# Tuning a minibinder against dephospho-CoA kinase

The target was dephospho-CoA kinase from Bacillota, the enzyme that catalyses the last step of coenzyme A biosynthesis. The site spanned several helices and neighbouring loops, mixing nonpolar, polar and charged surfaces. The binder had 82 residues and four helices.

Target sequence: MIAGLTGGIASGKSTVSRMFVALGARLVDADQVAREVVEPGTEGLEELTAAFGKDILQADGQLDRKKLGARVFGRSDQLAKLNAIVHPRVRARMAELTGEILEGDPRAVVLWDVPLLIEGGLVEQVDVCILVWVPEKVQLRRLMSRNGLSAEEAMARIRSQMPLDEKRRYADYVIDNSGDLAWTRQQVERVWQALCDRRTGA

Starting binder: SAFEFYLEDPEQFYAYAELRRFFDPGLEDDGGGPSTPAEDRRVYRGAIAAFERALRENDLSPFQREIVRGFIEILRRYLAEA

Predicted starting complex, target first:
Amino acid sequence: MIAGLTGGIASGKSTVSRMFVALGARLVDADQVAREVVEPGTEGLEELTAAFGKDILQADGQLDRKKLGARVFGRSDQLAKLNAIVHPRVRARMAELTGEILEGDPRAVVLWDVPLLIEGGLVEQVDVCILVWVPEKVQLRRLMSRNGLSAEEAMARIRSQMPLDEKRRYADYVIDNSGDLAWTRQQVERVWQALCDRRTGA
Amino acid sequence: SAFEFYLEDPEQFYAYAELRRFFDPGLEDDGGGPSTPAEDRRVYRGAIAAFERALRENDLSPFQREIVRGFIEILRRYLAEA
């Protein structure tokens, strides 16, 4: 089965992801896949180079992500061009990795760790959706005190995503990560048991 | 700045933020544990003060001022809840 794991900025999704992996989930990390599909020697990097020019490459042949980011920042047409190259390759690679896992273990719980699972439309491809949730005020506090962001930057980043409370409508399971680690782990364990029961048809 | 970009074009900033880890792989989403009410109040007061300063010291459009005032109102609610 495929379980999608999502959240919002500063919700602590990575902590929850590690807990599921420790229980036996097989991880497919969308951010890692997004980096891999544009590594040197990939068709993804060749398409980006053709679309944006060779000057988006570092001396070692790797993608200069900061330079590409600056080129698309504030330019919706350039961002759309980037997404049209990257998104299909990410989706194809995630499906490939998932198929390999399930071929080796048809009973696996495959965890798709996807920050923008809902906004990016991948939520339609999972069997269940798990949301790592915190109140917006907790997101703001964490970004400012733990990540060192200004109030301006923190609020802009929070408000540039679908509100976490709105994401709840898409979630089959919600994990409240606003408390201590033991409280989070207890919820993860309950969700894990439910996934294992669903996998067996119990 | 990211805040200036957000104020000018919220929809485009949202689309850009969709790829934030692609552009900045060092930015991890690690929430950690709880905070204290005193720490929360300090952060929210600091945030309110920062936005009040932005209204005084920046040449903002009427629309941008409305957005910043909206943030202050929300932060005042968070402060009252802490």
């Amino acid at each position: 089965m495929i379980a999608g794991l999502t959240g919002g900025i500063a919700s602590g999704k990575s902590t929850v992801s590690r807990m599921f992996v420790a229980l036996g989930a097989r991880l497919v990390d969308a951010d890692q896949v997004a980096r891999e599909v544009v590594e040197p020697g990939t068709e993804g990097l060749e398409e980006l180079t053709a679309a944006f020019g060779k000057d988006i490459l570092q001396a070692d042949g790797q993608l200069d992500r900061k330079k590409l980011g600056a080129r698309v920042f504030g330019r919706s047409d350039q961002l759309a061009k980037l997404n049209a190259i990257v998104h299909p390759r990410v989706r194809a690679r995630m499906a490939e990795l998932t198929g390999e896992i399930l071929e080796g273990d048809p009973r696996a719980v495959v965890l798709w760790d996807v920050p923008l699972l809902i906004e990016g439309g991948l939520v339609e491809q999972v069997d269940v959706c798990i949301l790592v949730w915190v109140p917006e005020k907790v997101q703001l506090r964490r970004l400012m005190s733990r990540n060192g962001l200004s109030a301006e930057e923190a609020m802009a980043r929070i408000r540039s995503q679908m509100p976490l409370d709105e994401k709840r409508r898409y979630a089959d399971y919600v994990i409240d990560n606003s408390g201590d680690l033991a409280w989070t782990r207890q919820q993860v364990e309950r969700v894990w048991q439910a996934l294992c029961d669903r996998r067996t048809g119990a | 700045s990211a805040f200036e970009f957000y104020l000018e074009d919220p929809e485009q900033f949202y689309a850009y933020a969709e790829l934030r880890r692609f552009f900045d792989p060092g930015l991890e989403d690690d929430g950690g544990g709880p905070s204290t009410p005193a720490e929360d109040r300090r952060v929210y007061r600091g945030a309110i003060a920062a936005f009040e300063r932005a209204l005084r010291e920046n040449d903002l459009s009427p629309f941008q001022r409305e957005i910043v005032r909206g943030f202050i109102e929300i932060l005042r609610r968070y402060l009252a809840e802490a």

Every structure and outcome here came from computational prediction, and none was measured. Each candidate was built on, and compared with, the best design so far, called the current lead. Substitutions always name binder residues.

## 1. A2F/L27V

Binder A2, in helix 1, rested against target E153, while loop residue L27 grazed target R157. The pair was expected to leave the complex about as strong, and was not kept. F2 reached target F73 and R157, and V27 remained peripheral. Loss of the backbone hydrogen bond from binder G31 to target R142 may have offset the new packing.

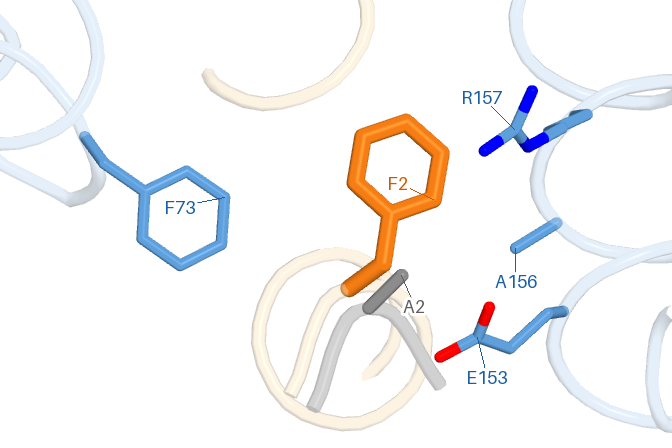
A2F near target F73, E153, A156 and R157, with the old side chain gray, the new one orange and target residues blue. In every panel, a dashed line is a polar contact in that particular model; the text goes by what most predictions agree on, which may be fewer bonds.

## 2. A50L/Y78F

Binder A50, in helix 3, lay at the edge of target A151 and E152. Y78, in helix 4, packed against target E136 and K137 and hydrogen-bonded to E136. The candidate was predicted to bind more poorly than the current lead and was dropped. No reliable complex emerged, so crowding by leucine and loss of the tyrosine hydroxyl both remained possible causes.

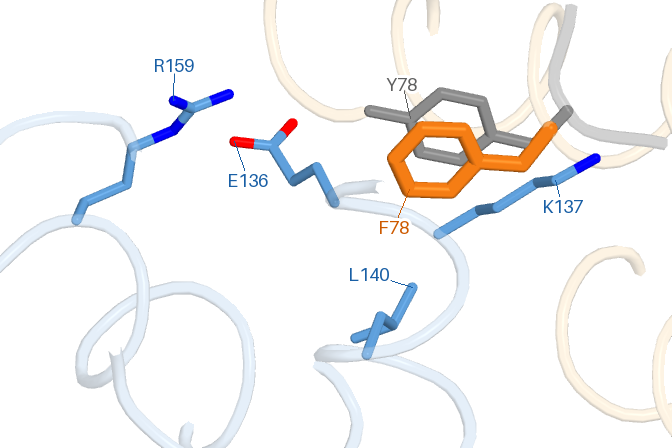
Y78F with target E136, K137, L140 and R159.

## 3. F13A/G31A

Binder F13, in helix 2, lay against target A156 and S160, and the backbone of loop residue G31 hydrogen-bonded to target R142. The computed effect was favorable for binding, and this candidate became the current lead.

A13 still touched target S160, while A31 made only glancing contacts. Binder L19 gained packing against target V72, and binder R20 against target R157. A smaller residue at 13 may have let helix 2 settle differently, but neither substitution was tested alone.

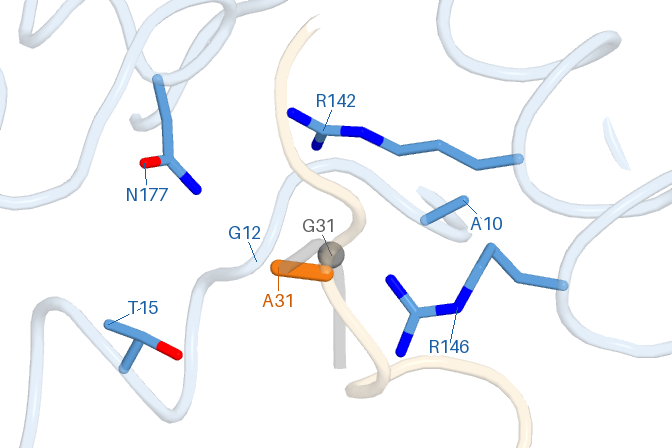
G31A with target A10, G12, T15, R142, R146 and N177.

## 4. D40E/E81F

Binder D40, in helix 3, formed a salt bridge with target R141, as did E81, in helix 4, with target K137. Judged against the current lead, the pair greatly diminished predicted binding and was discarded. The complex was too uncertain to inspect. Lengthening one acid could have misaligned its salt bridge, while phenylalanine could not supply the other's charge.

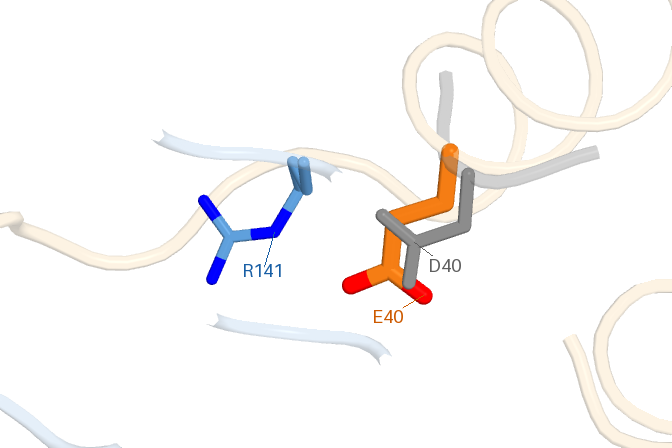
D40E with target R141.

## 5. F5L/A50N

Binder F5, in helix 1, covered target F73 and G74, while A50 only brushed target A151 and E152. These substitutions were expected to weaken the complex severely and were not kept. With no trustworthy structure, lost aromatic packing at 5 could not be separated from the cost of a larger, polar residue at 50.

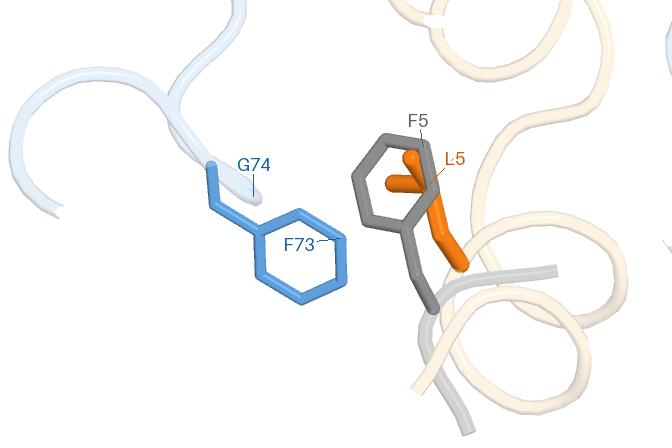
F5L with target F73 and G74.

## 6. Y14R/L27P

Binder Y14, in helix 2, packed along target S160, Q161 and M162, and L27 skimmed target R157. Modelled as a far poorer binder than the current lead, the candidate was set aside. Its placement was unresolved. Arginine may have replaced the ring's packing badly, or proline may have restricted the loop backbone.

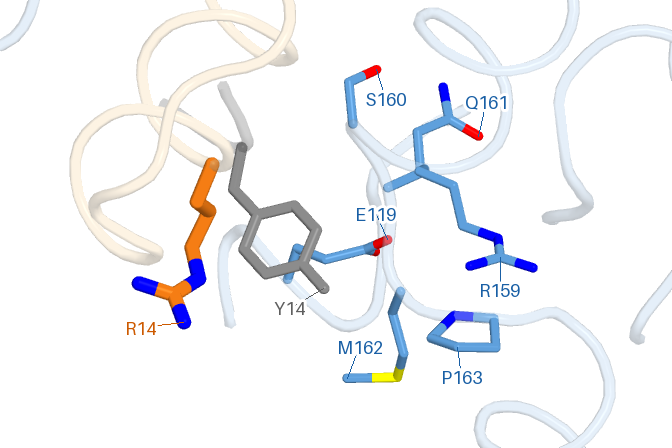
Y14R with target E119, R159, S160, Q161, M162 and P163.

## 7. F23M

Binder F23, in helix 2, sat against target G69. The predicted effect on binding was favorable, and F23M was carried forward. M23 touched the same glycine, while packing was lost between binder F5 and target G74, and between binder R20 and target R157. The contacts did not explain the gain, though flexible methionine may have fitted the helix surface more easily than a rigid ring.

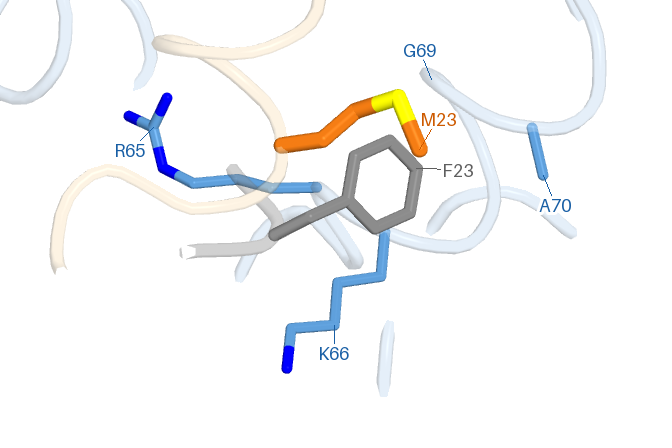
F23M with target R65, K66, G69 and A70.

## 8. I74T/L75V

In helix 4, binder I74 lightly touched target E136 and R159, and L75 packed against target M155. Relative to the current lead, the pair improved computed binding, and both substitutions were kept.

T74 stayed marginal, whereas V75 met target L140. Farther away, binder E28 gained packing against target I9, and binder E39 a hydrogen bond to target S145. The smaller side chains perhaps allowed the binder to reseat, although their separate contributions were unknown.

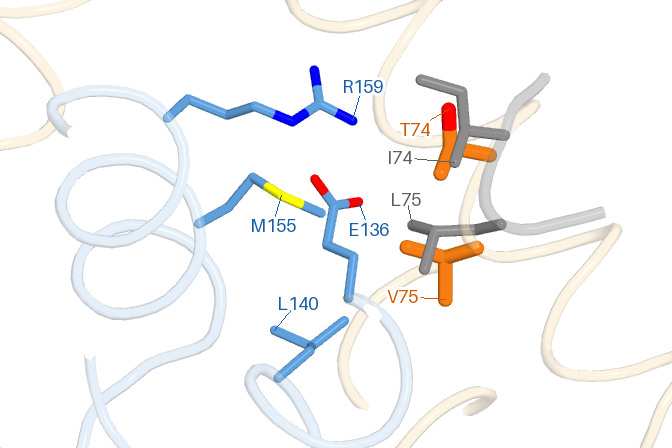
I74T/L75V with target E136, L140, M155 and R159.

## 9. S35L

Binder loop residue S35 touched target R141 and hydrogen-bonded to it. S35L was expected to weaken the complex and was not adopted. Leucine spread across target V138, R141, R142 and R146 but lost that hydrogen bond. Bonds from binder E39 to target S145 and from binder Y44 to the target K137 backbone also disappeared. Extra nonpolar contact apparently did not repay lost polar interactions in this arginine-rich patch.

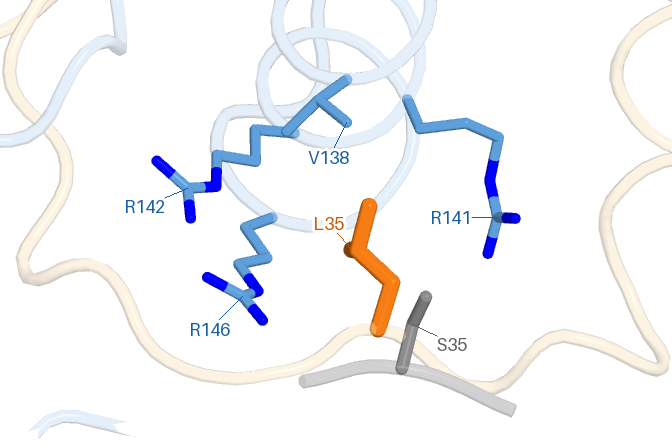
S35L with target V138, R141, R142 and R146.

## 10. Y16A/A47E

Binder Y16, in helix 2, packed against target F73, G74 and L79 and hydrogen-bonded to the backbone of R75 and S76. Binder A47, in helix 3, lay against target M144. The candidate was predicted to be a much poorer binder than the current lead and was dropped. No dependable arrangement was found. Removing the ring, placing a charge against methionine, or both could have been responsible.

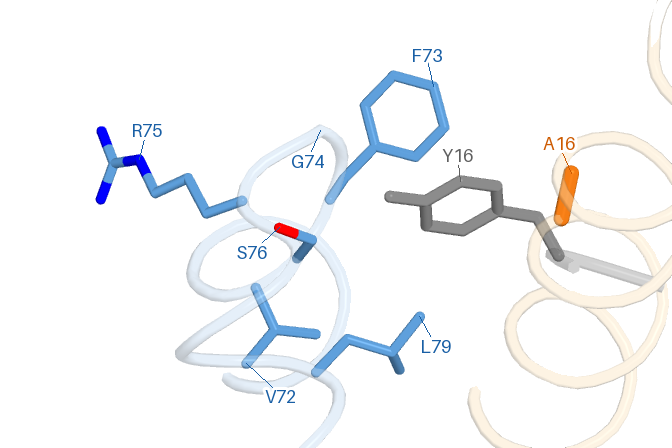
Y16A with target V72, F73, G74, R75, S76 and L79.

## 11. D30W

Binder loop residue D30 contacted target A10 and formed a salt bridge with target R142. The modelled effect was roughly neutral for binding, so aspartate stayed. W30 lay against target R142 and R146, while the backbones of binder G32 and P34 lost their hydrogen bonds to R146. Packing the indole against arginines may have compensated for the missing polar contacts.

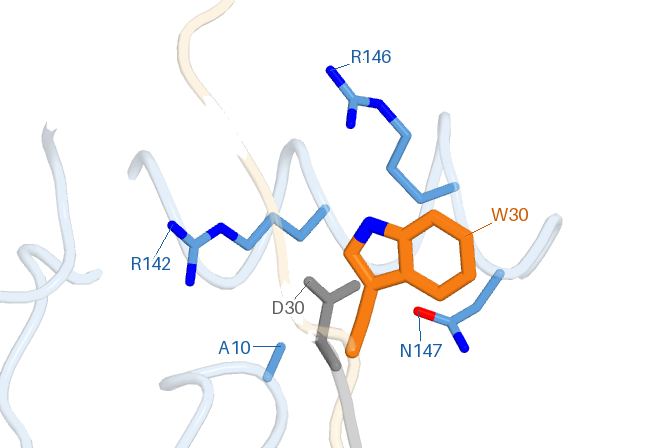
D30W with target A10, R142, R146 and N147.

## 12. Y16F

Binder Y16 combined packing against target F73, G74 and L79 with hydrogen bonds to the target backbone. Compared with the current lead, Y16F made little difference to predicted binding and was not retained. F16 preserved the packing and also touched target R75, but made no such hydrogen bonds. This suggested that the hydroxyl was dispensable while the ring remained.

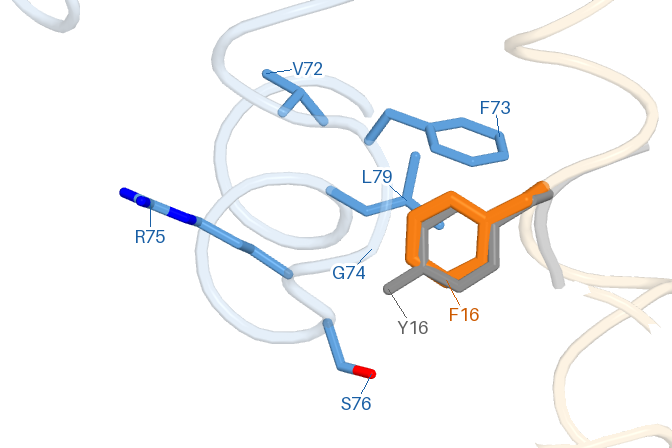
Y16F with target V72, F73, G74, R75, S76 and L79.

## 13. E28N

Binder loop residue E28 touched target I9, formed a salt bridge with target R157, and hydrogen-bonded to target Q161 and, backbone to backbone, A10. E28N was expected to leave the strength of the complex essentially unchanged, so glutamate stayed. N28 gave up those contacts and merely grazed target N147. New packing of binder Y14 against target E119, and of binder F22 against target L82 and V86, may have balanced the loss.

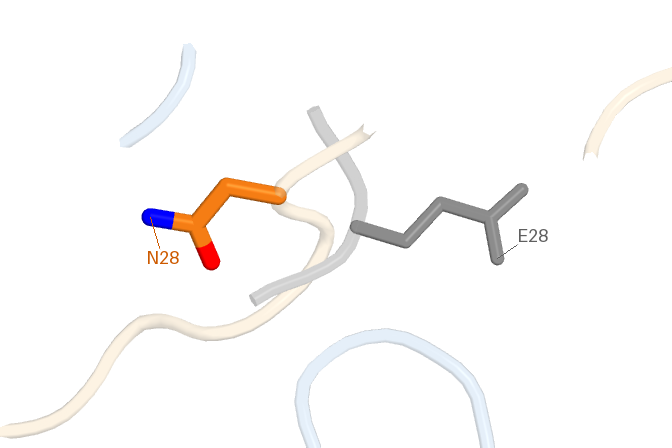
E28N, with the old binder laid onto the new pose and no target residue close enough to draw.

## 14. A47W

Binder A47 pointed its methyl group at target M144. This candidate was modelled as a far poorer binder than the current lead and was discarded. It could not be placed with confidence, but the single substitution suggested that helix 3 had little room here. Crowding could also have contributed to the Y16A/A47E result.

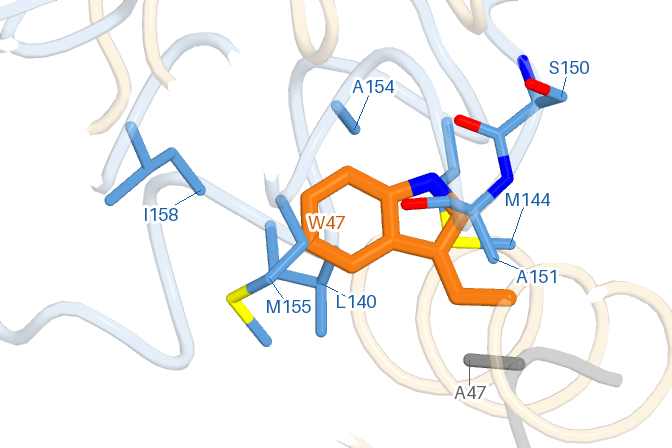
A47W laid onto the earlier design's pose, with target L140, M144, S150, A151, A154, M155 and I158.

## 15. A17L/F51H

Binder A17, in helix 2, was just within reach of target L116, S160 and Q161. F51, in helix 3, packed against target A151, E152 and M155. Set against the current lead, the pair sharply diminished computed binding and was not kept. New contacts could not be assigned reliably. Leucine may have crowded helix 2, or the more polar histidine may have suited the surface around target M155 poorly.

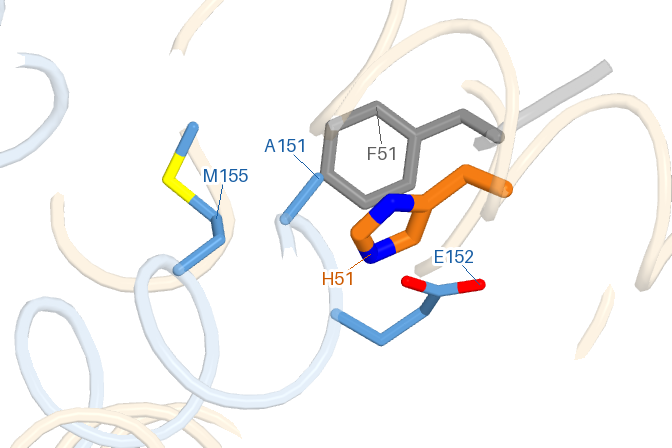
F51H laid onto the earlier design's pose, with target A151, E152 and M155.

## The final design and what the target wanted

The best design was candidate 8, carrying F13A/F23M/G31A/I74T/L75V. Its predicted binding was far better than that of the start, and its interface was modelled with confidence.

Final binder: SAFEFYLEDPEQAYAYAELRRFMDPGLEDDAGGPSTPAEDRRVYRGAIAAFERALRENDLSPFQREIVRGFIETVRRYLAEA

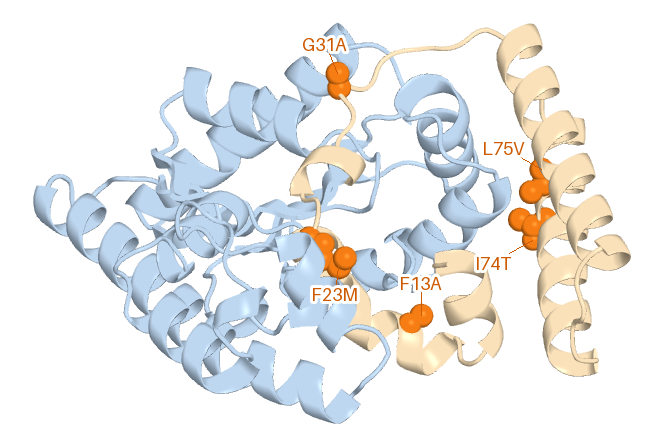
The whole final complex, with the target pale blue, the binder pale orange and side chains that differ from the start as orange spheres.

The predictions favored an interface carried by aromatic packing and well-placed polar groups. Binder F5 and Y16 covered the region around target F73, binder Y14 lay along target S160 to M162, and binder F51 met target M155. Binder S35 and D40 engaged target R141, while binder Y78 and E81 engaged target E136 and K137. Evidence for keeping these rings and acids came largely from paired substitutions, so their individual importance remained uncertain.

Single substitutions gave clearer guidance. In the binder, the predictions favored a small hydrogen-bonding residue at 35, a small nonpolar one at 47, and methionine over phenylalanine at 23. Smaller residues at 13, 74 and 75 were favored within pairs, and Y16F, E28N and D30W were tolerated. The predictions argued against bulk at 47, leucine at 35 and, more tentatively, enlarging A17 or A50 or putting proline at 27.